Designing a minibinder against a long-chain fatty acid–CoA ligase

The target is a long-chain fatty acid–CoA ligase from a Clostridiaceae bacterium, possibly a single domain of it.

Target sequence: MIITGRKKNVIVAKNGKNVFPEEIEFLLQQQPLIAEVVVSGVEGRDGDVLIQAEIFPDREAVDEDPELKGLPLTDERVKTKVEEQVREINRKLVAYKAVRSVVLRDEEFPKTTARKIKRQY

Starting binder sequence: SELRRLLRRVRKQWRFIERYPEFNPEKYFAVLREQIRDYRRLARGEDRRRLEREVRAYEAAGDDVEAKKEAILRMLDYLEYSLERLVRREENQ

Modelled complex:
Amino acid sequence: MIITGRKKNVIVAKNGKNVFPEEIEFLLQQQPLIAEVVVSGVEGRDGDVLIQAEIFPDREAVDEDPELKGLPLTDERVKTKVEEQVREINRKLVAYKAVRSVVLRDEEFPKTTARKIKRQY
Amino acid sequence: SELRRLLRRVRKQWRFIERYPEFNPEKYFAVLREQIRDYRRLARGEDRRRLEREVRAYEAAGDDVEAKKEAILRMLDYLEYSLERLVRREENQ
């Protein structure tokens, strides 16, 4: 069952190998500046498939950073720091899985699933 | 504060599970253990014992994937609940 509405979330890299977006998303979301992320394949300039991360930055984390405090979430300075955190994850990935494109957004991604466990405390 | 940062991490984990409810419990728990370790330093007494009950349920599940997933969901739910209370106390000081 596809909970996000996506069926068969597979990116086929240029070398024919499969890339699973959720593997990369799991690693990226652990980074402090990244609140939400969706990974997808996009067409590069020469027709290659590039791995893209569309990222909603964490407002609180941005505001805790003295260099970024108060900036719009899509500010180029925010993007630079987010890209540093993406590069940290890329070092843990084999080359064909590496994120090559980062796009920021200033809104949350749409929610599609209700939580299964209700609070009983 | 450290409590607020931990709460944000726990909430991010919920958002991931909402998108991928068919998650691999062993890979997921390996990451969750870091958050549990941080929680153990910050919480006391009955709050810690409540979390430990769910950790023991996870460990006792053996090869039962669904029981492991359920224990993880209960850990996250409790962590969020407990951290929200602790953050509220901190803000009232």

All structures and outcomes here are computed, so every verdict on binding is a prediction from a modeled interface.

The first mutant carries R15->I in the binder's helix 1 and is less likely to bind, by the model. R15 forms a salt bridge with target E36, whereas isoleucine only grazes target E36 and K111. Losing the charge pair is the likely cost, and new hydrogen bonds to target Q30 elsewhere do not make up for it. The starting design remains the incumbent, the best so far.

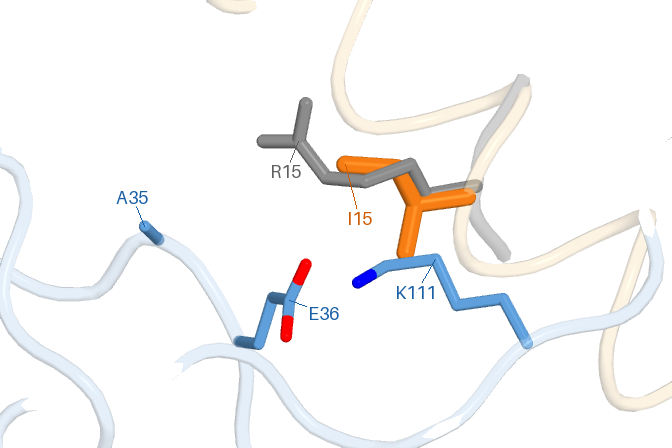
R15->I near target A35, E36 and K111, with the old side chain in gray, the new one in orange and target residues in blue. These views use one predicted model apiece and draw its polar contacts as dashes; a bond that most other predictions lack is treated as absent in the text.

Pairing R19->Y in helix 1 with E84->D in helix 4 is predicted to be very damaging. R19 hydrogen-bonds to the backbone of target V37; tyrosine instead lies against target M1, I2 and I3. The shorter aspartate loses the salt bridge from E84 to target R119. Either loss could be responsible.

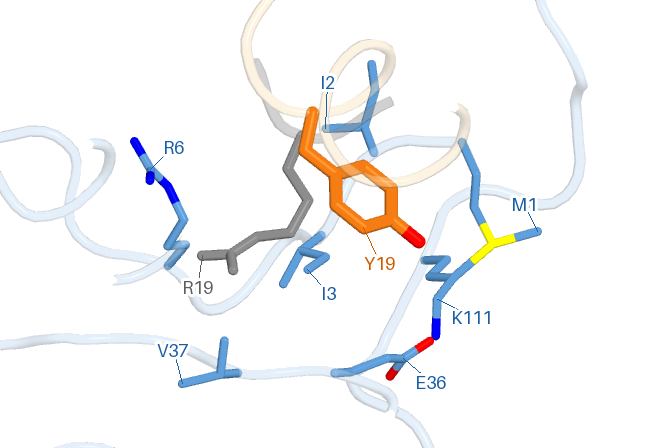
R19->Y with target M1, I2, I3, E36 and V37.

With R15->M and Y20->I, the latter in the loop after helix 1, the binder comes out far behind in the prediction. The model cannot place it on the target with confidence. In the incumbent, R15 pairs with target E36, while Y20 rests on target E22 and E25 and hydrogen-bonds to the latter. Neither replacement can supply those polar interactions.

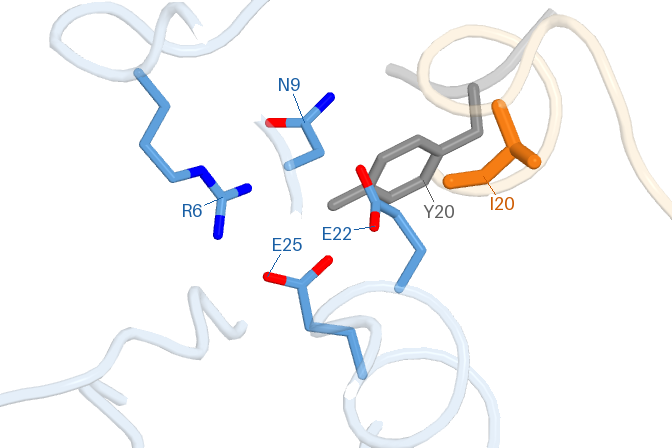
Y20->I with target R6, N9, E22 and E25.

R15->L together with Y81->F in helix 4 is predicted to be damaging. Leucine makes only faint contact with target E36, and F81 keeps the tyrosine's contact with target Y121 but loses target R119. The result fits a preference for charge at position 15, although Y81->F may contribute.

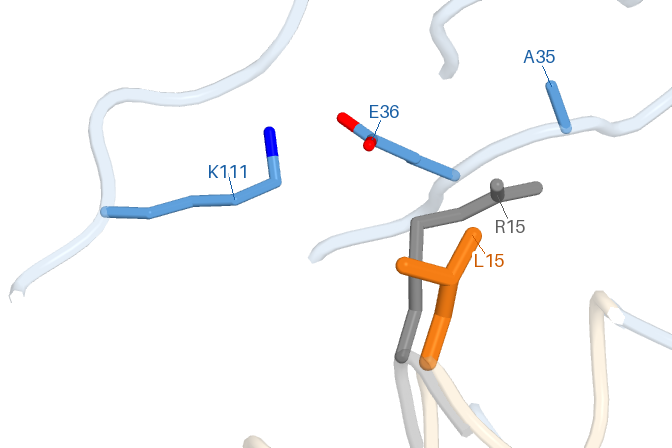
R15->L with target A35, E36 and K111.

The single loop substitution Y20->H makes the binder less likely to bind, by the model. Histidine keeps the hydrogen bond to target E25 and the contact with target E22, but no longer packs against E25. This suggests that tyrosine's larger ring matters even when the hydrogen bond survives.

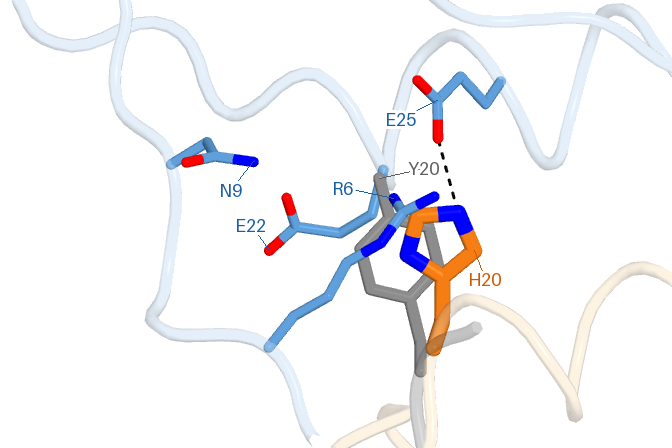
Y20->H with target R6, N9, E22 and E25.

Y28->R in helix 2 and D77->N in helix 4 are predicted to be tolerated together. Arginine lies against target F26, as tyrosine did. N77 leans on target Y121, giving up the aspartate's hydrogen bond to it and its contact with target I117. The pose shifts, and binder E80 and E84 lose their salt bridges to target R115 and R119, so these appear dispensable in the new pose. The incumbent stays.

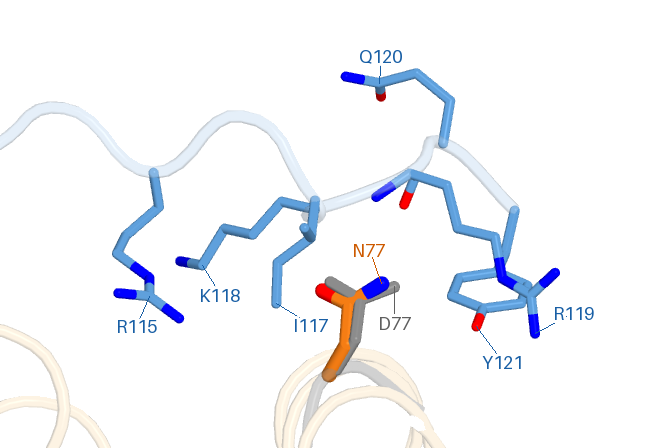
D77->N with target R115, I117, R119 and Y121.

Combining P21->Y in the loop with Y81->L in helix 4 comes out about level in the prediction. Proline touches target I3, while tyrosine contacts target G5 and hydrogen-bonds to its backbone. Leucine loses the hold of Y81 on target R119 and Y121. The binder shifts and gains a salt bridge from its R5 to target E64. Gains and losses may cancel, and neither substitution is kept.

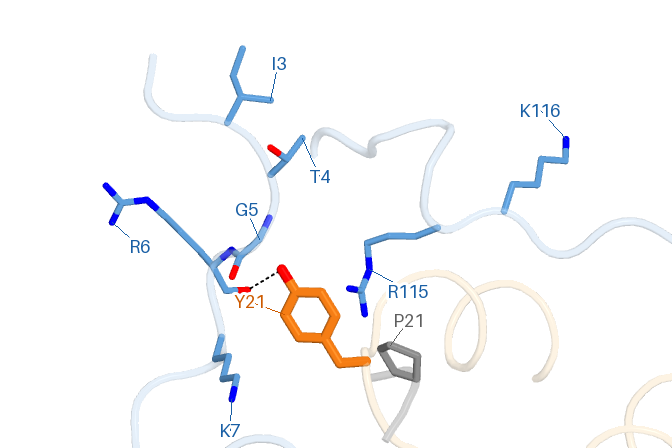
P21->Y with target I3, T4, G5 and R6.

The mutant with Y28->K in helix 2 and A57->V in helix 3 is more likely to bind, by the model, and becomes the incumbent. Lysine has less contact with target F26 than tyrosine had, and position 57 makes no lasting target contact before or after. Binder R5 gains a salt bridge to target E64, while D77 loses its hydrogen bond to target Y121. Added positive charge may suit the nearby glutamates of the target, but the contacts do not clearly explain the gain, and neither substitution can be credited alone.

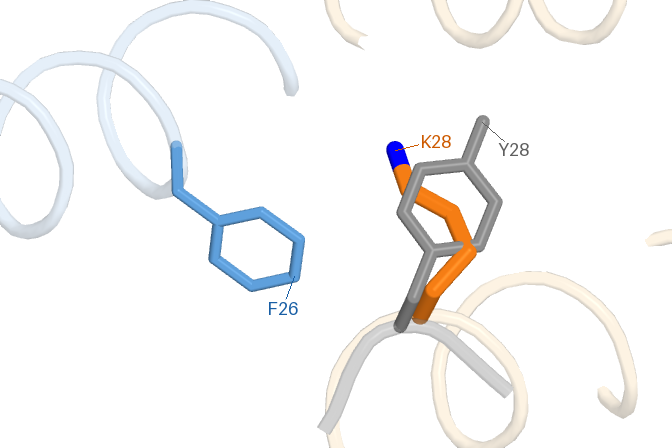
Y28->K beside target F26.

Adding Q13->L in helix 1 is predicted to be advantageous, and it is carried forward. Glutamine has no stable target contact, whereas leucine settles against target F26, a plausible gain from covering an aromatic ring with a nonpolar side chain. Binder F16 also reaches target E25, and K28 now contacts target F26 and forms a salt bridge with target E22.

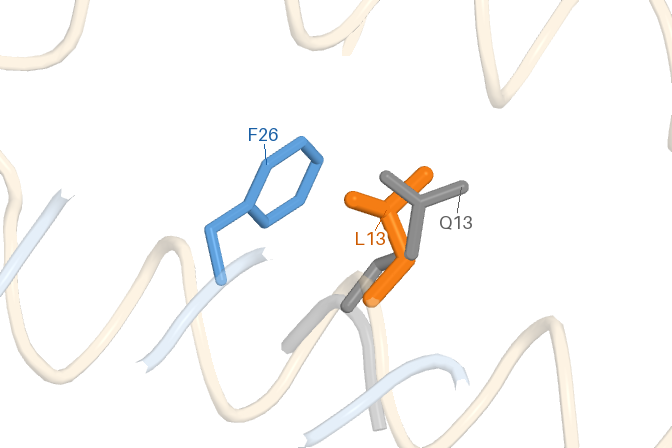
Q13->L beside target F26.

R50->V in helix 3 leaves the binder about as likely to bind, by the model, and is not adopted. Arginine touches target Y121 and hydrogen-bonds to the backbone of target Q120. Valine keeps only the Y121 contact, so the hydrogen bond seems to add little.

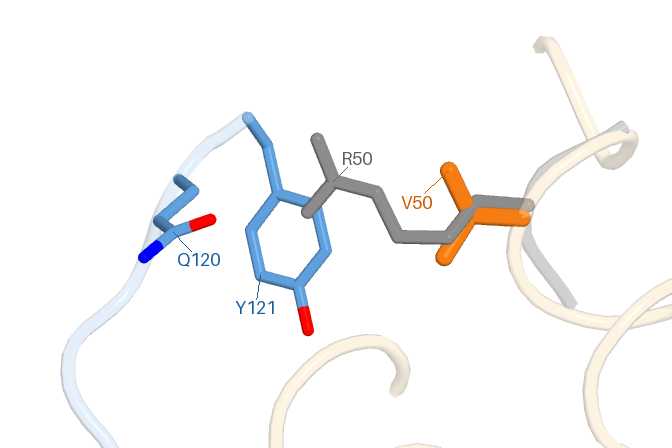
R50->V with target Q120 and Y121.

With K69->I in helix 4, the mutant comes out ahead in the prediction and takes over as incumbent. Neither side chain has a steady target contact, so the effect is presumably indirect, perhaps through the packing of the binder's helices. Binder F23 now lies against target E22, E23 and F26, while L13 and K28 lose the contacts they had recently gained.

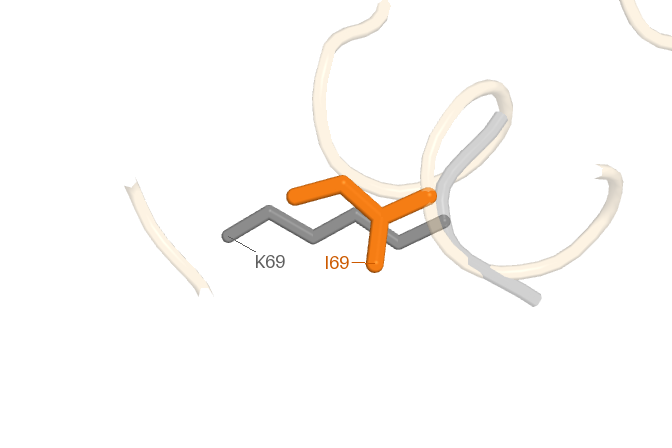
K69->I, with no target residue close enough to be drawn.

On this new background, R50->V is predicted to be tolerated, and the incumbent is unchanged. Both arginine and valine rest against target Y121, which suggests that this helix 3 contact needs no charge.

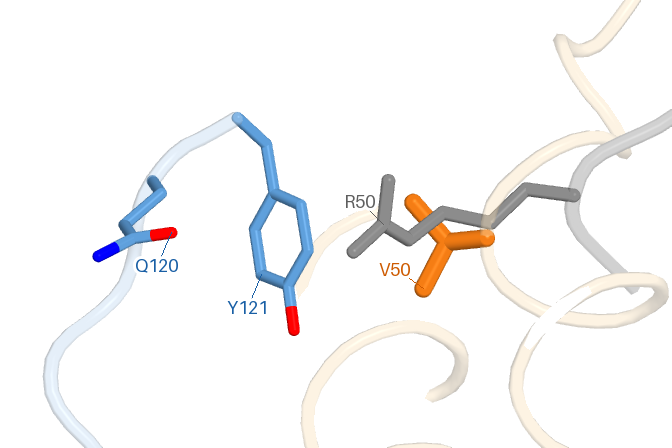
R50->V in the updated binder, with target Q120 and Y121.

The loop substitution N24->D comes out roughly even in the prediction and is left out. Neither residue engages the target consistently, which may be why an added negative charge matters little here.

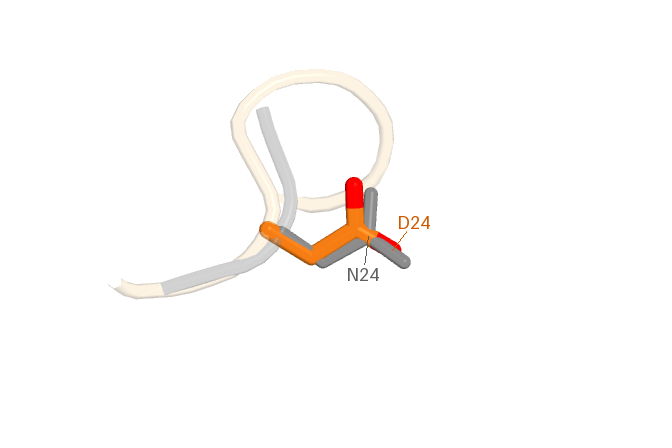
N24->D, with no target residue within drawing range.

K68->Q in helix 4 is predicted to be neutral and is not retained. Position 68 stays clear of the target with either side chain. Binder D77 loses contact with target Y121, at no evident cost.

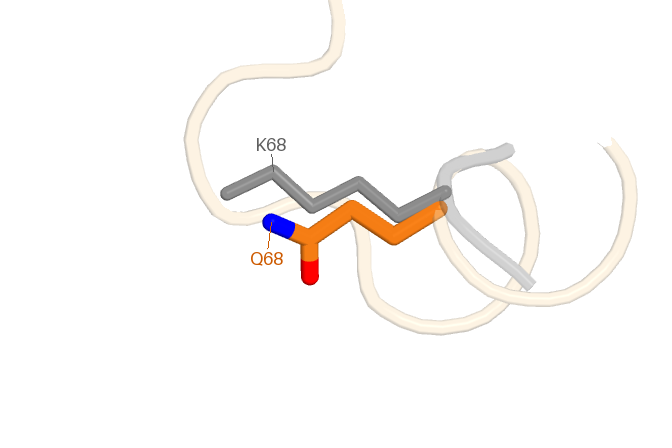
K68->Q, with no target residue near enough to show.

A mutant carrying K12->D in helix 1 and Y20->F in the loop is much less likely to bind, by the model, which finds no reliable placement for it. In the incumbent, K12 hydrogen-bonds to the backbone of target Q29, Q31 and I34. Lysine's ammonium group suits backbone carbonyls, whereas aspartate is short and cannot donate such bonds. Phenylalanine lacks the hydroxyl that Y20 offers target E25. Both losses are plausible causes.

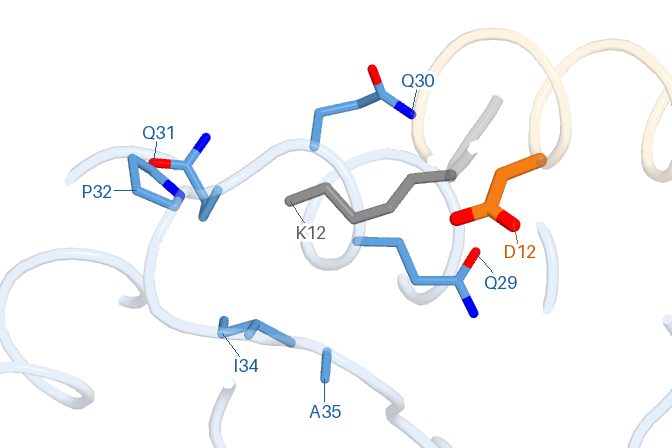
K12->D with target Q29, Q31, I34 and A35.

F23->L in the loop, with L79->I in helix 4, falls far behind in the prediction. F23 spans target E22, E23 and F26, but leucine reaches only E22. Position 79 has no lasting target contact in either form. The lost aromatic packing is the visible explanation, although isoleucine could also disturb the binder's own helix.

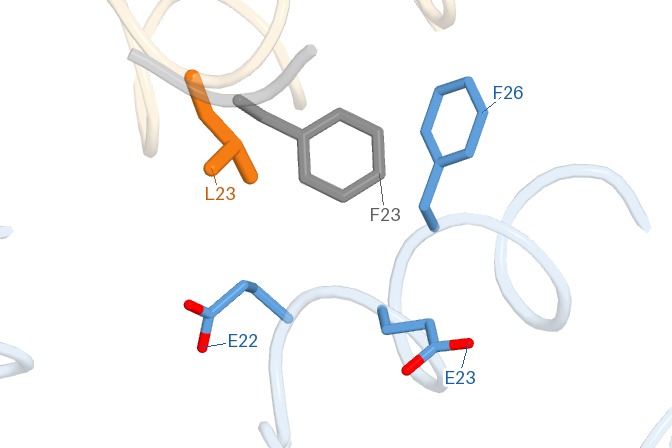
F23->L with target E22, E23 and F26.

Together, F16->N in helix 1 and R50->M in helix 3 are predicted to be strongly damaging. F16 covers target E22, E25, F26 and Q29. The small, polar asparagine touches F26 and hydrogen-bonds to Q29, and binder F23 slips off target E23 and F26. Methionine preserves the contact with target Y121, as valine did, so position 16 is the likelier cause.

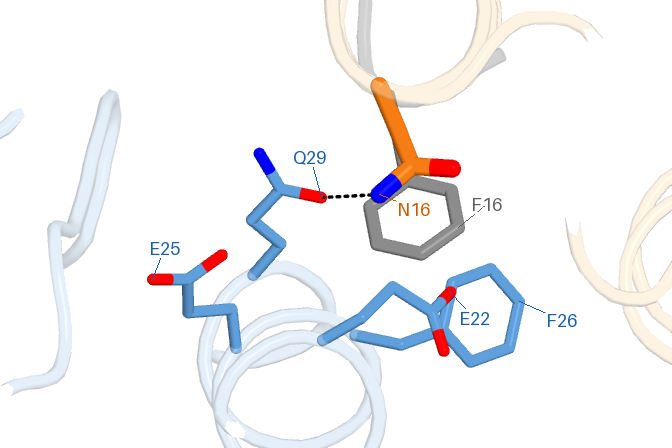
F16->N with target E22, E25, F26 and Q29.

The binder substitutions E22->I in the loop and E80->D in helix 4 come out behind in the prediction. In this background, neither position holds a steady target contact before or after. Binder K12 even gains a backbone hydrogen bond to target Q29, so the contacts do not explain the decline.

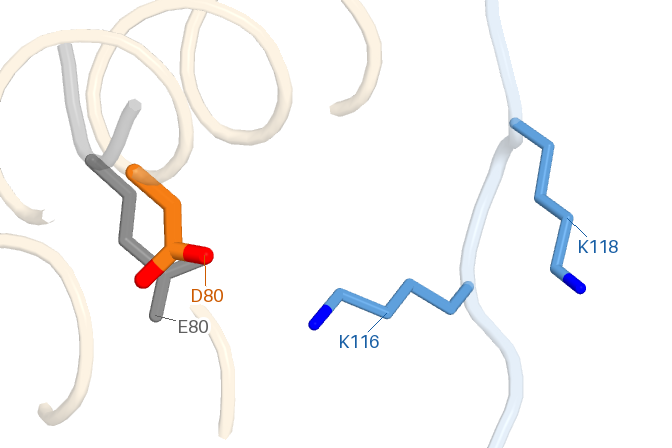
E80->D with target K116 and K118.

The best design is therefore the incumbent carrying Q13->L, Y28->K, A57->V and K69->I. By the model, it is far more likely to bind than the starting design, and its interface is predicted with confidence.

Final binder sequence: SELRRLLRRVRKLWRFIERYPEFNPEKKFAVLREQIRDYRRLARGEDRRRLEREVRVYEAAGDDVEAKIEAILRMLDYLEYSLERLVRREENQ

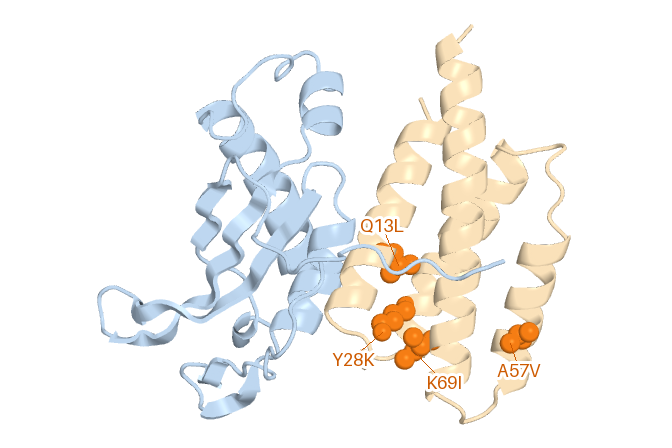
The final complex, with the target in pale blue, the binder in pale orange and side chains that differ from the start as orange spheres.

The predictions favor a binder that covers the target helix from E22 to Q30 with large rings. Binder F16 and F23 pack around target F26, supported by K27 and V31, while Y20 offers target E25 both a ring and a hydrogen bond. Long, positively charged side chains serve the surrounding sites: binder K12 meets the backbone of target Q29, Q31 and I34, R19 meets target E25 and the V37 backbone, and R4, R5 and R8 pair with the acidic patch of target D58, E60 and E64. Arginine is also favored over nonpolar residues at position 15, at least in the starting design.

The target's tail, around R119 and Y121, is met by binder R50, R74, D77 and Y78 and appears more forgiving, with valine sufficient at position 50. Positions away from the interface can matter too, as isoleucine at 69 shows. The predictions argue against shrinking the rings at binder positions 16, 20 and 23 or removing the positive charges at 12, 15 and 19, though only at 15 and 20 does that advice rest on a single substitution.